Biochemist: The target is a VOC domain-containing protein from Sphingomonadales.

Target sequence: MIKGVHHIAIGVPDIEKGLAFYRDVIGFDLDWRSDIPSDNVKAGAVVGLPGFEARMAMLKGANIRLELWQYSRPEPRDMCSDPSDLGYPHMALAVENIEAEHSRLSAAGMTFVGPPVDIGSQKAIYGRDPFGNIIELLEEA

Starting minibinder: MKRRKLLDIVTVKAKDEEEALRLGEELAKEEEEYREVLEAGRRYEAAIFKNKEGNYVVVFKEE

Co-folded model of the target and the binder:
Amino acid sequence: MIKGVHHIAIGVPDIEKGLAFYRDVIGFDLDWRSDIPSDNVKAGAVVGLPGFEARMAMLKGANIRLELWQYSRPEPRDMCSDPSDLGYPHMALAVENIEAEHSRLSAAGMTFVGPPVDIGSQKAIYGRDPFGNIIELLEEA
Amino acid sequence: MKRRKLLDIVTVKAKDEEEALRLGEELAKEEEEYREVLEAGRRYEAAIFKNKEGNYVVVFKEE
């Protein structure tokens, strides 16, 4: 039986920079972290990448967990995807006071496609975290 | 076109923002992109945030 969504994962180029943004600016709480050596056979079997090396952190938010991954083996590709690409196009962060968060997060290294847009039942805007991952800010009315 | 403007982001333990900026600048010099901006005389910005534990996040980004 599927019990729900447990977490979403995001790739980052550096786990400490990822934590500086997602824990210290965004405000998720660090649950646990691990440095995974290439000889961890079980981790390799779970991911389907025998011999991988990575650093990861599990972060906890109000209603979901966020996983940060920094792979060193295999070497990650910098995809820098577009919203129209197949896969997981974006993650949305629910916010209060979207104009203030837009300003604060821009200063913290996010880039936005523009100012928040009022679409009636909500305000929203797409941007990118400091590493290029697509993040939406969403404020419901 | 560059979709990222980040030169460095780091969390530091500091007594105030002035010390946090100084520590952040020392660490940022280890980053190639930050050094390239400095050597070229290009403009960049610094921003400082305080996290829940009272530590500082220092962000350097190119305009």
């Amino acid at each position: 039986m599927i019990k729900g969504v447990h977490h979403i994962a995001i790739g980052v180029p550096d786990i400490e920079k990822g934590l500086a943004f997602y824990r210290d600016v965004i405000g998720f709480d660090l649950d646990w972290r691990s440095d995974i050596p290439s000889d961890n056979v079980k981790a390799g079997a779970v991911v389907g990448l025998p011999g991988f090396e990575a650093r990861m952190a599990m972060l906890k938010g109000a209603n979901i967990r966020l996983e940060l991954w920094q792979y060193s083996r295999p070497e990650p590709r910098d995809m820098c995807s577009d919203p129209s690409d197949l896969g997981y196009p974006h993650m949305a962060l629910a916010v209060e006071n979207i104009e203030a968060e837009h300003s604060r997060l821009s200063a913290a290294g996010m880039t936005f496609v523009g100012p928040p847009v009022d679409i009636g039942s909500q305000k929203a805007i797409y941007g990118r975290d400091p590493f290029g991952n697509i993040i939406e800010l969403l404020e419901e009315a | 076109m560059k979709r990222r403007k980040l030169l460095d982001i780091v969390t530091v333990k500091a007594k105030d923002e002035e010390e946090a900026l100084r520590l952040g600048e020392e660490l940022a010099k280890e980053e190639e992109e930050y050094r390239e901006v400095l050597e070229a005389g290009r403009r960049y910005e610094a921003a400082i945030f305080k996290n829940k534990e009272g530590n500082y996040v220092v962000v350097f980004k190119e305009e």

Structural biologist: All structures and binding effects here are plausible estimates from computer modelling, not measurements.

Biochemist: Which way does predicted binding move with the binder mutations R3Q and I9V?

Structural biologist: Sharply downward, so the starting design remains the running best. Binder R3 forms a salt bridge with target D82, while I9 rests against target K17, A20 and F21. The variant has no reliable placement. Losing the charge or shrinking the hydrophobic side chain could each be responsible.

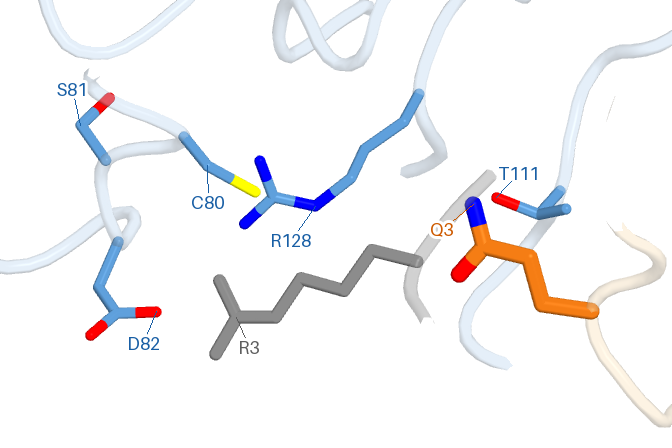
R3Q near target C80, D82, T111 and R128, with the variant overlaid on the earlier pose, the old side chain gray, the new one orange and target residues blue. Each close-up shows one of several predicted models, with close polar atoms joined by dashes; the text counts only contacts that most of the models share.

Biochemist: Are L6M and N51P tolerated without loss of computed affinity?

Structural biologist: No, predicted affinity falls steeply. M6 touches target P130 just as leucine does. P51 still meets target D24 but cannot donate asparagine's hydrogen bond, and neighboring binder K52 loses its hold on target G27. Proline may distort this strand, though it isn't tested alone.

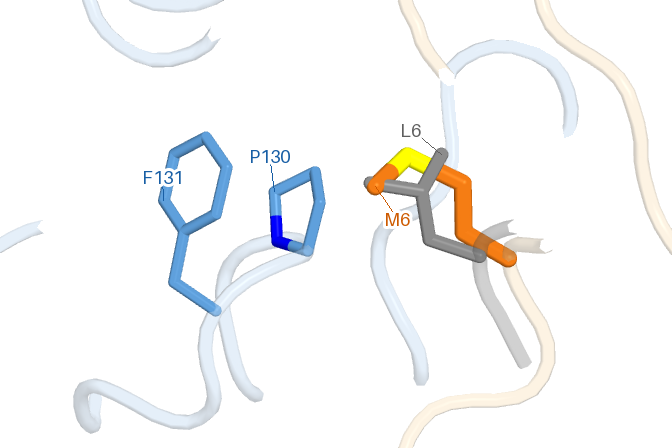
L6M beside target P130 and F131.

Biochemist: Would K5H with F49W be expected to raise or lower binding?

Structural biologist: Lower it considerably, by the prediction. H5 keeps lysine's contact with target T111. Binder F49 lies against R104, A107 and A108 on a target helix, whereas W49 reaches only the alanines. The larger ring may fit that surface less well.

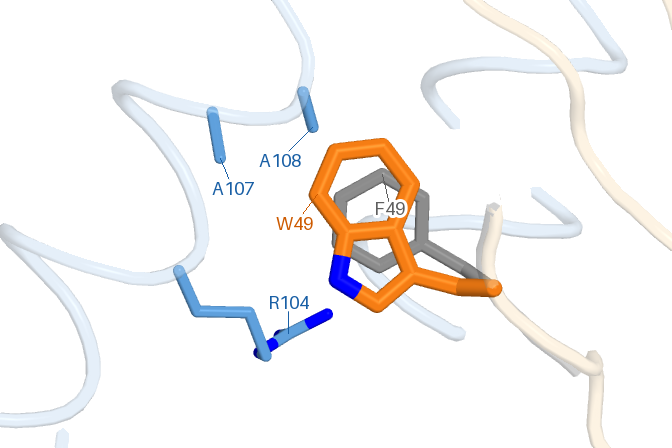
F49W with target R104, A107 and A108.

Biochemist: Is the L6V, E31F variant modelled as a stronger binder than the running best?

Structural biologist: No, it is predicted to be far weaker, and its position on the target is uncertain. Phenylalanine cannot reproduce binder E31's salt bridge with target K17, and valine may be too short to reach target P130 as L6 does.

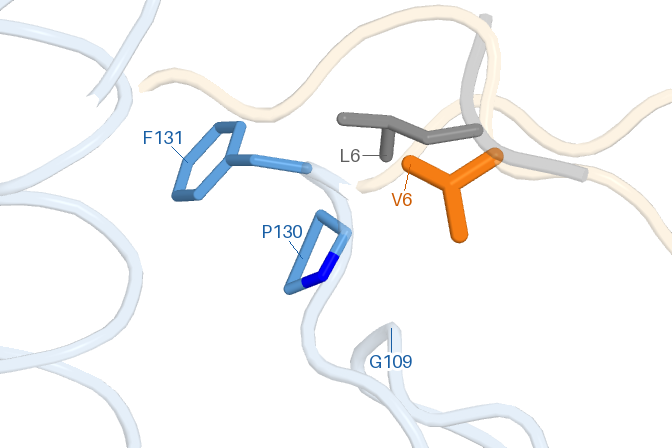
L6V near target G109, P130 and F131.

Biochemist: Good or bad for predicted binding: N51Y and V59F?

Structural biologist: Very bad. Binder N51 hydrogen-bonds to target D24, and V59 sits against target A108. With aromatic rings at both positions, no convincing complex emerges. Crowding is plausible where compact side chains already reach the target.

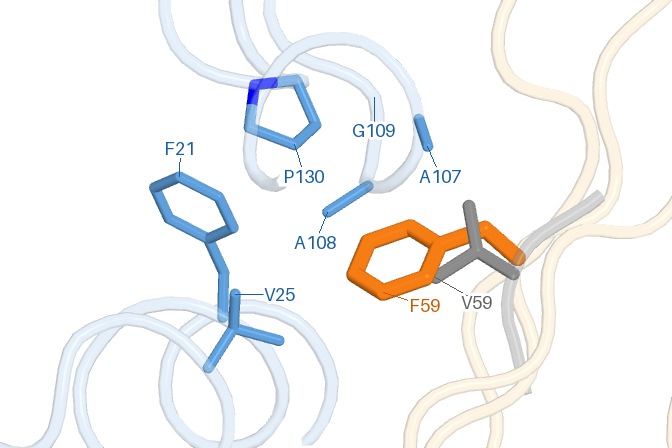
V59F among target F21, V25, A108 and P130.

Biochemist: In which direction do R3E and R4Y take computed binding?

Structural biologist: Far downward in the model. The binder's arginines pair with target D82 and D78, and R4 also hydrogen-bonds to the backbone of target F131. Neither replacement keeps a stable contact, and binder K5 leaves target T111. These acidic target residues appear to favor positive partners.

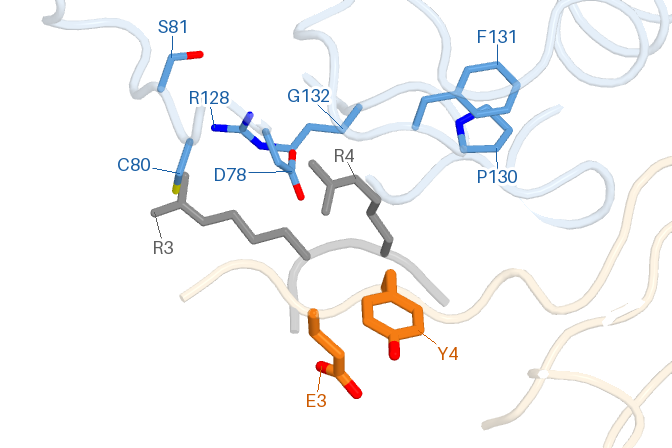
R3E and R4Y near target D78, C80, R128 and F131.

Biochemist: Can the binder take R3Y and K5R without losing predicted affinity?

Structural biologist: No, computed affinity drops. Y3 retains packing against target C80 and R128, but loses the D82 salt bridge and the backbone hydrogen bond to target T111. R5 gives up lysine's contact with T111. A new contact between binder K61 and target A107 apparently doesn't compensate.

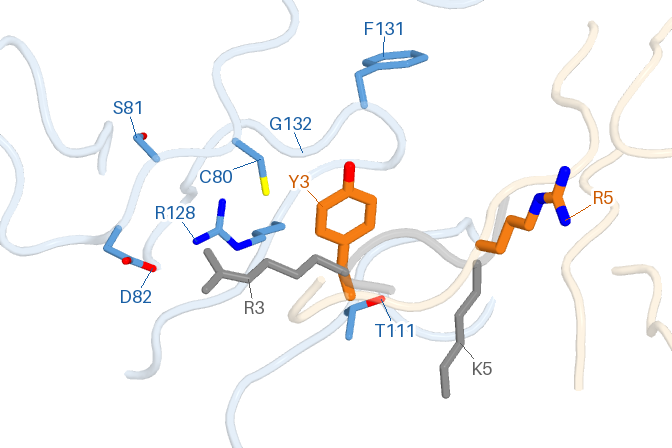
R3Y and K5R around target C80, D82, T111 and R128.

Biochemist: Is R4Q with V59L predicted to raise or lower binding?

Structural biologist: Lower it a lot, most likely, and the modelled binding geometry is unresolved. Neutral glutamine cannot replace R4's salt bridge to target D78. Leucine also brings more bulk than V59 to the spot facing target A108, so either could be at fault.

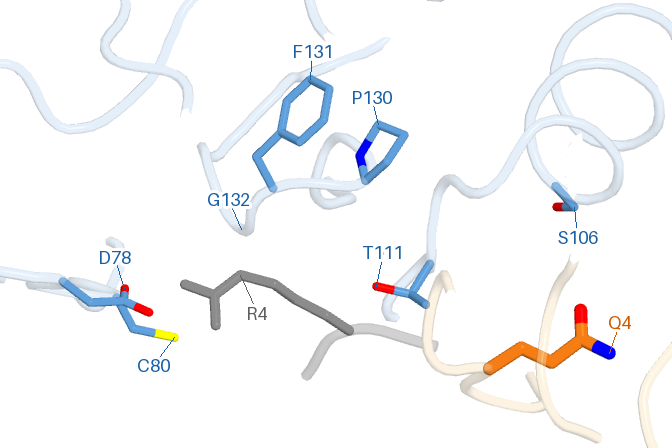
R4Q near target D78, F131 and G132, with the variant overlaid on the earlier pose.

Biochemist: Is the I9D, A47V variant expected to bind more strongly than the running best?

Structural biologist: No, much more weakly in the prediction, with no dependable pose. Aspartate would put a charge where I9 covers target A20 and F21, a probable penalty despite K17 nearby. Valine might also crowd target A107, which the binder's small A47 already touches.

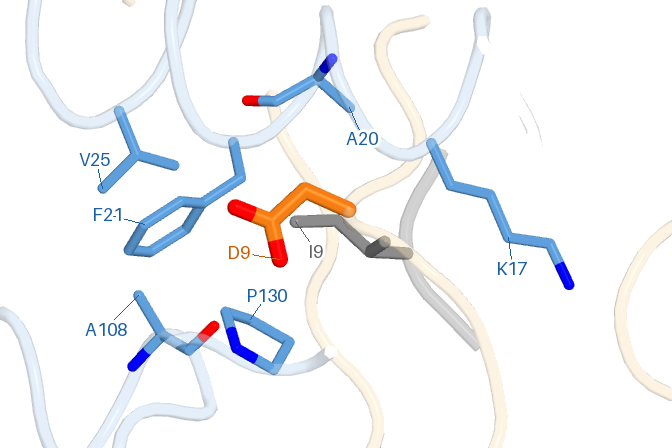
I9D near target K17, A20 and F21, with the variant overlaid on the earlier pose.

Biochemist: Are R3K and K5T good or bad for predicted binding?

Structural biologist: Good, the model says, and this becomes the running best. K3 preserves arginine's interactions, including the salt bridge to target D82, and T5 still touches target T111. Binder R4 gains packing on target C80, and K61 on target A107. The loop may settle more snugly, but I can't separate the mutations' contributions.

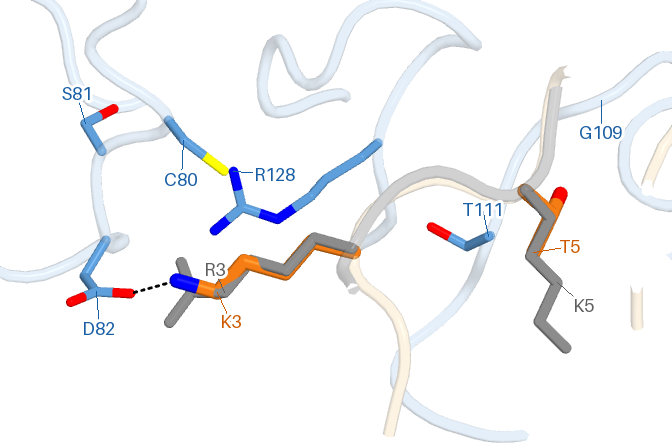
R3K and K5T with target C80, D82, T111 and R128.

Biochemist: On that new background, which way does modelled binding go with E31D and V57A?

Structural biologist: Downward. D31 keeps the salt bridge to target K17. Binder V57 packs against target D24 and V25, which alanine only grazes. That thinner packing is the likelier cause, even though binder F49 now reaches V25.

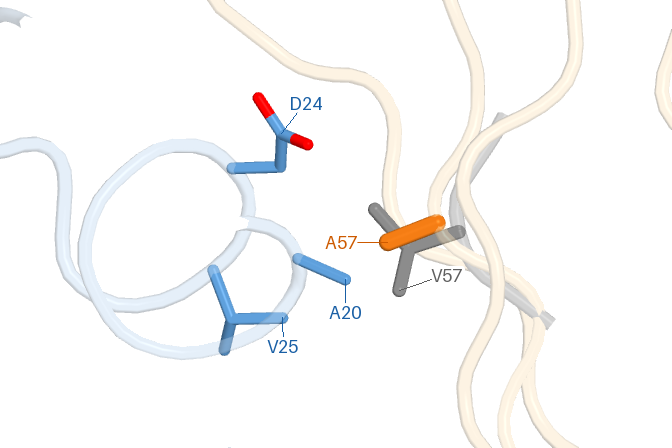
V57A facing target A20, D24 and V25.

Biochemist: Does computed affinity survive L6Y and V10L?

Structural biologist: No, a large loss is predicted. Y6 touches target P130 and F131, as L6 does in the running best, and L10, like valine, just brushes target A20. Elsewhere, the recently gained contacts of binder R4 and K61 disappear. The local contacts hardly explain so large a drop.

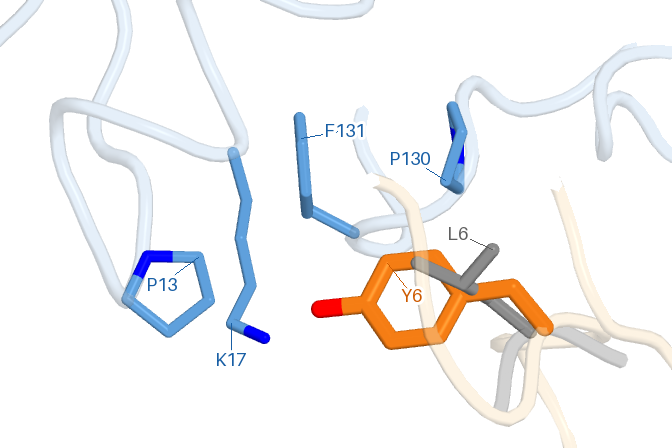
L6Y near target K17, P130 and F131.

Biochemist: Would K3R with E53Q be expected to raise or lower binding?

Structural biologist: Neither; it is predicted to stay about the same, so the running best stands. R3 keeps only its packing on target C80, which binder R4 loses. Q53 skims target D24, where glutamate has no lasting contact. The contacts don't explain the tie, but it suggests the salt bridge to target D82 is not indispensable.

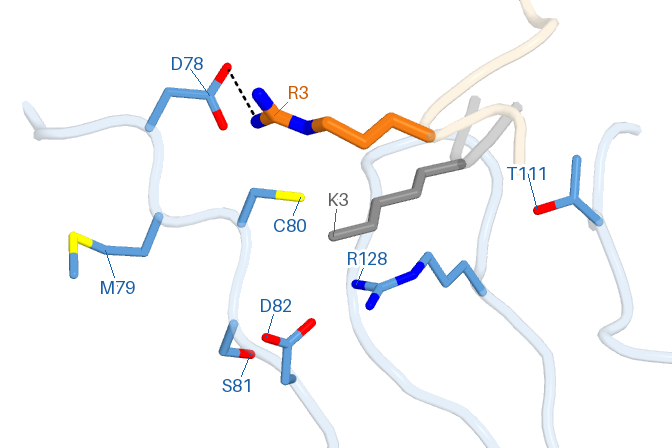
K3R near target C80, D82, T111 and R128.

Biochemist: Is a variant combining K3R with K61W predicted to be stronger than the running best?

Structural biologist: No, it is modelled as far weaker. W61 touches target A107 but loses lysine's hydrogen bond to the backbone of target S106. R3 is left near the like-charged target R128, and binder R4 shifts from target D78 toward S106 and T111. Since the previous variant tolerates K3R, I suspect tryptophan, though E53Q differs too.

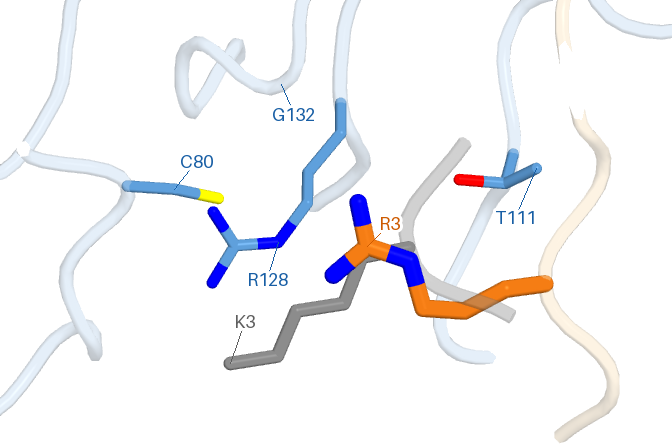
K3R near target C80, T111 and R128, with the old binder overlaid on the new pose.

Biochemist: Good or bad: F49K together with K52R?

Structural biologist: Very bad for predicted binding, with no trustworthy docking. Lysine replaces F49's ring with a positive charge near target R104, probably a poor trade. Arginine could in principle keep K52's salt bridge to target D29, but that remains unknown.

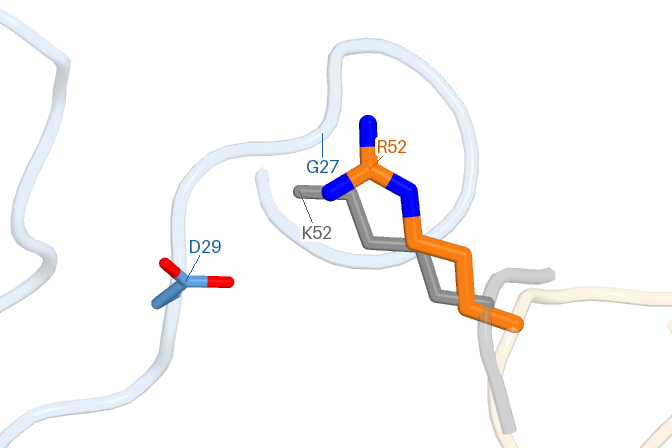
K52R beside target G27 and D29.

Biochemist: What direction does predicted binding take with V59I and K61Q?

Structural biologist: Steeply downward. I59 still contacts target A108, and Q61 hydrogen-bonds to the backbone of target S106 and A107. Farther off, binder K3 loses its bonds to target D82 and T111. The binder may sit differently, but the mutated residues' contacts give no clear explanation.

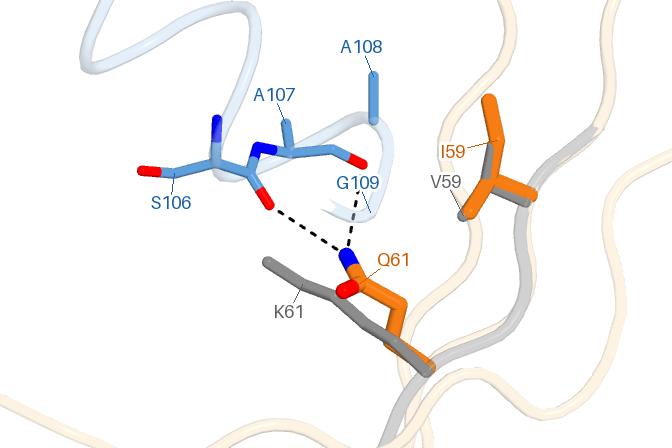
K61Q and V59I along target S106, A107 and A108.

Biochemist: Are K3E and V57K tolerated?

Structural biologist: No, expected affinity plunges, and the binder finds no well-defined position. Glutamate would put a negative charge near target D82. Lysine might pair with target D24, but it would also replace V57's hydrophobic contact with target V25.

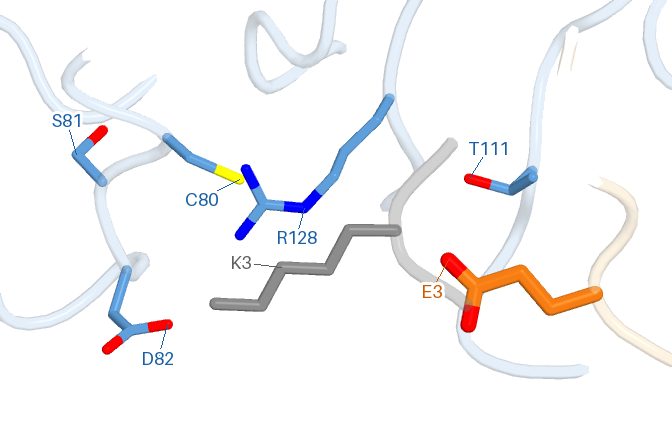
K3E near target C80, D82 and R128, with the variant overlaid on the earlier pose.

Biochemist: Are V10Y and A47Y predicted to raise or lower binding?

Structural biologist: Lower it greatly, according to the model. Y10 reaches target K17, and Y47 keeps alanine's contact with target A107. Binder T5 gains a hydrogen bond to target T111, but K3 loses its own, L6 leaves target F131, and F49 trades target R104 for V25. The added bulk may shift the whole interface.

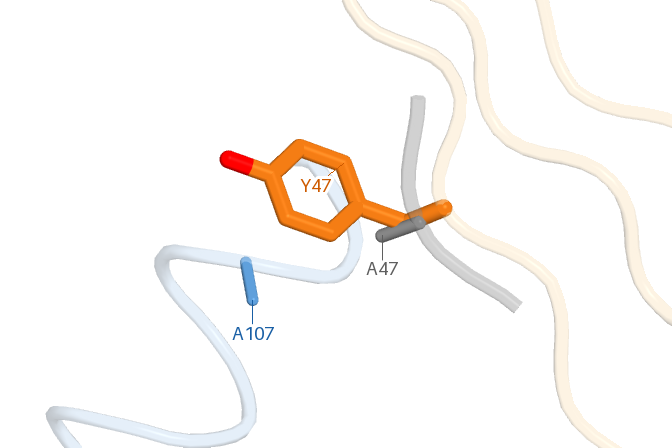
A47Y beside target A107.

Biochemist: Is the T5N, V10H variant expected to be stronger than the running best?

Structural biologist: Yes, it is predicted to be stronger and takes over as the running best. N5 contacts target T111 as threonine does. H10 lightly touches target K17 and A20, where valine only brushes A20. Such small contact changes don't explain the gain, and neither mutation can claim it alone.

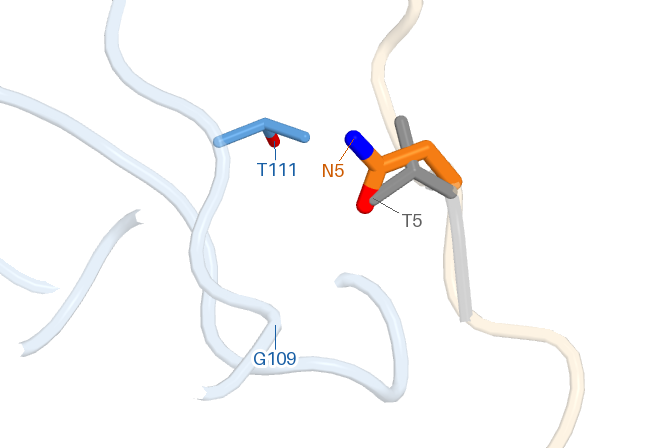
T5N beside target G109 and T111.

Biochemist: Which design is best overall?

Structural biologist: That last one, carrying R3K, K5N and V10H relative to the start. Its predicted binding is far better, and its interface is modelled with confidence.

Final sequence: MKKRNLLDIHTVKAKDEEEALRLGEELAKEEEEYREVLEAGRRYEAAIFKNKEGNYVVVFKEE

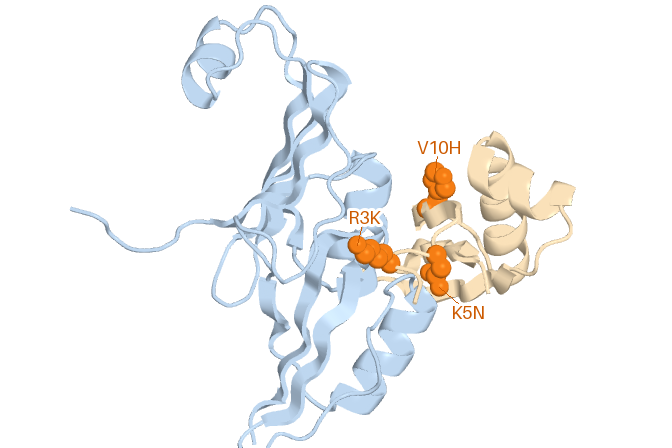
The final complex, with the target pale blue, the binder pale orange and side chains that differ from the start as orange spheres.

Biochemist: What does this target want from a binder?

Structural biologist: The predictions favor charged and polar contacts around closely fitted hydrophobic packing. Mutations come in pairs throughout, so individual preferences are inferences.

In the binder's N-terminal loop, they favor positive K3 and R4 facing target D82 and D78, a small polar residue at position 5 against T111, and L6 against P130. Acidic binder residues at 8 and 31 pair with target K17. Binder T11 and N51 hydrogen-bond to target D24, K52 pairs with D29, and K61 bonds to the backbone of S106.

On the strands, binder I9 covers target A20 and F21, V57 meets V25, and A47, F49 and V59 lie against A107 and A108. Binder position 10 accommodates histidine with little contact.

The predictions discourage glutamate at binder position 3, losing the charge at 4 or 61, charges at 9, 49 or 57, and proline at 51. They also disfavor enlarging 47, 49 or 59 and trimming 9 or 57, which suggests that this surface rewards a close fit more than extra bulk.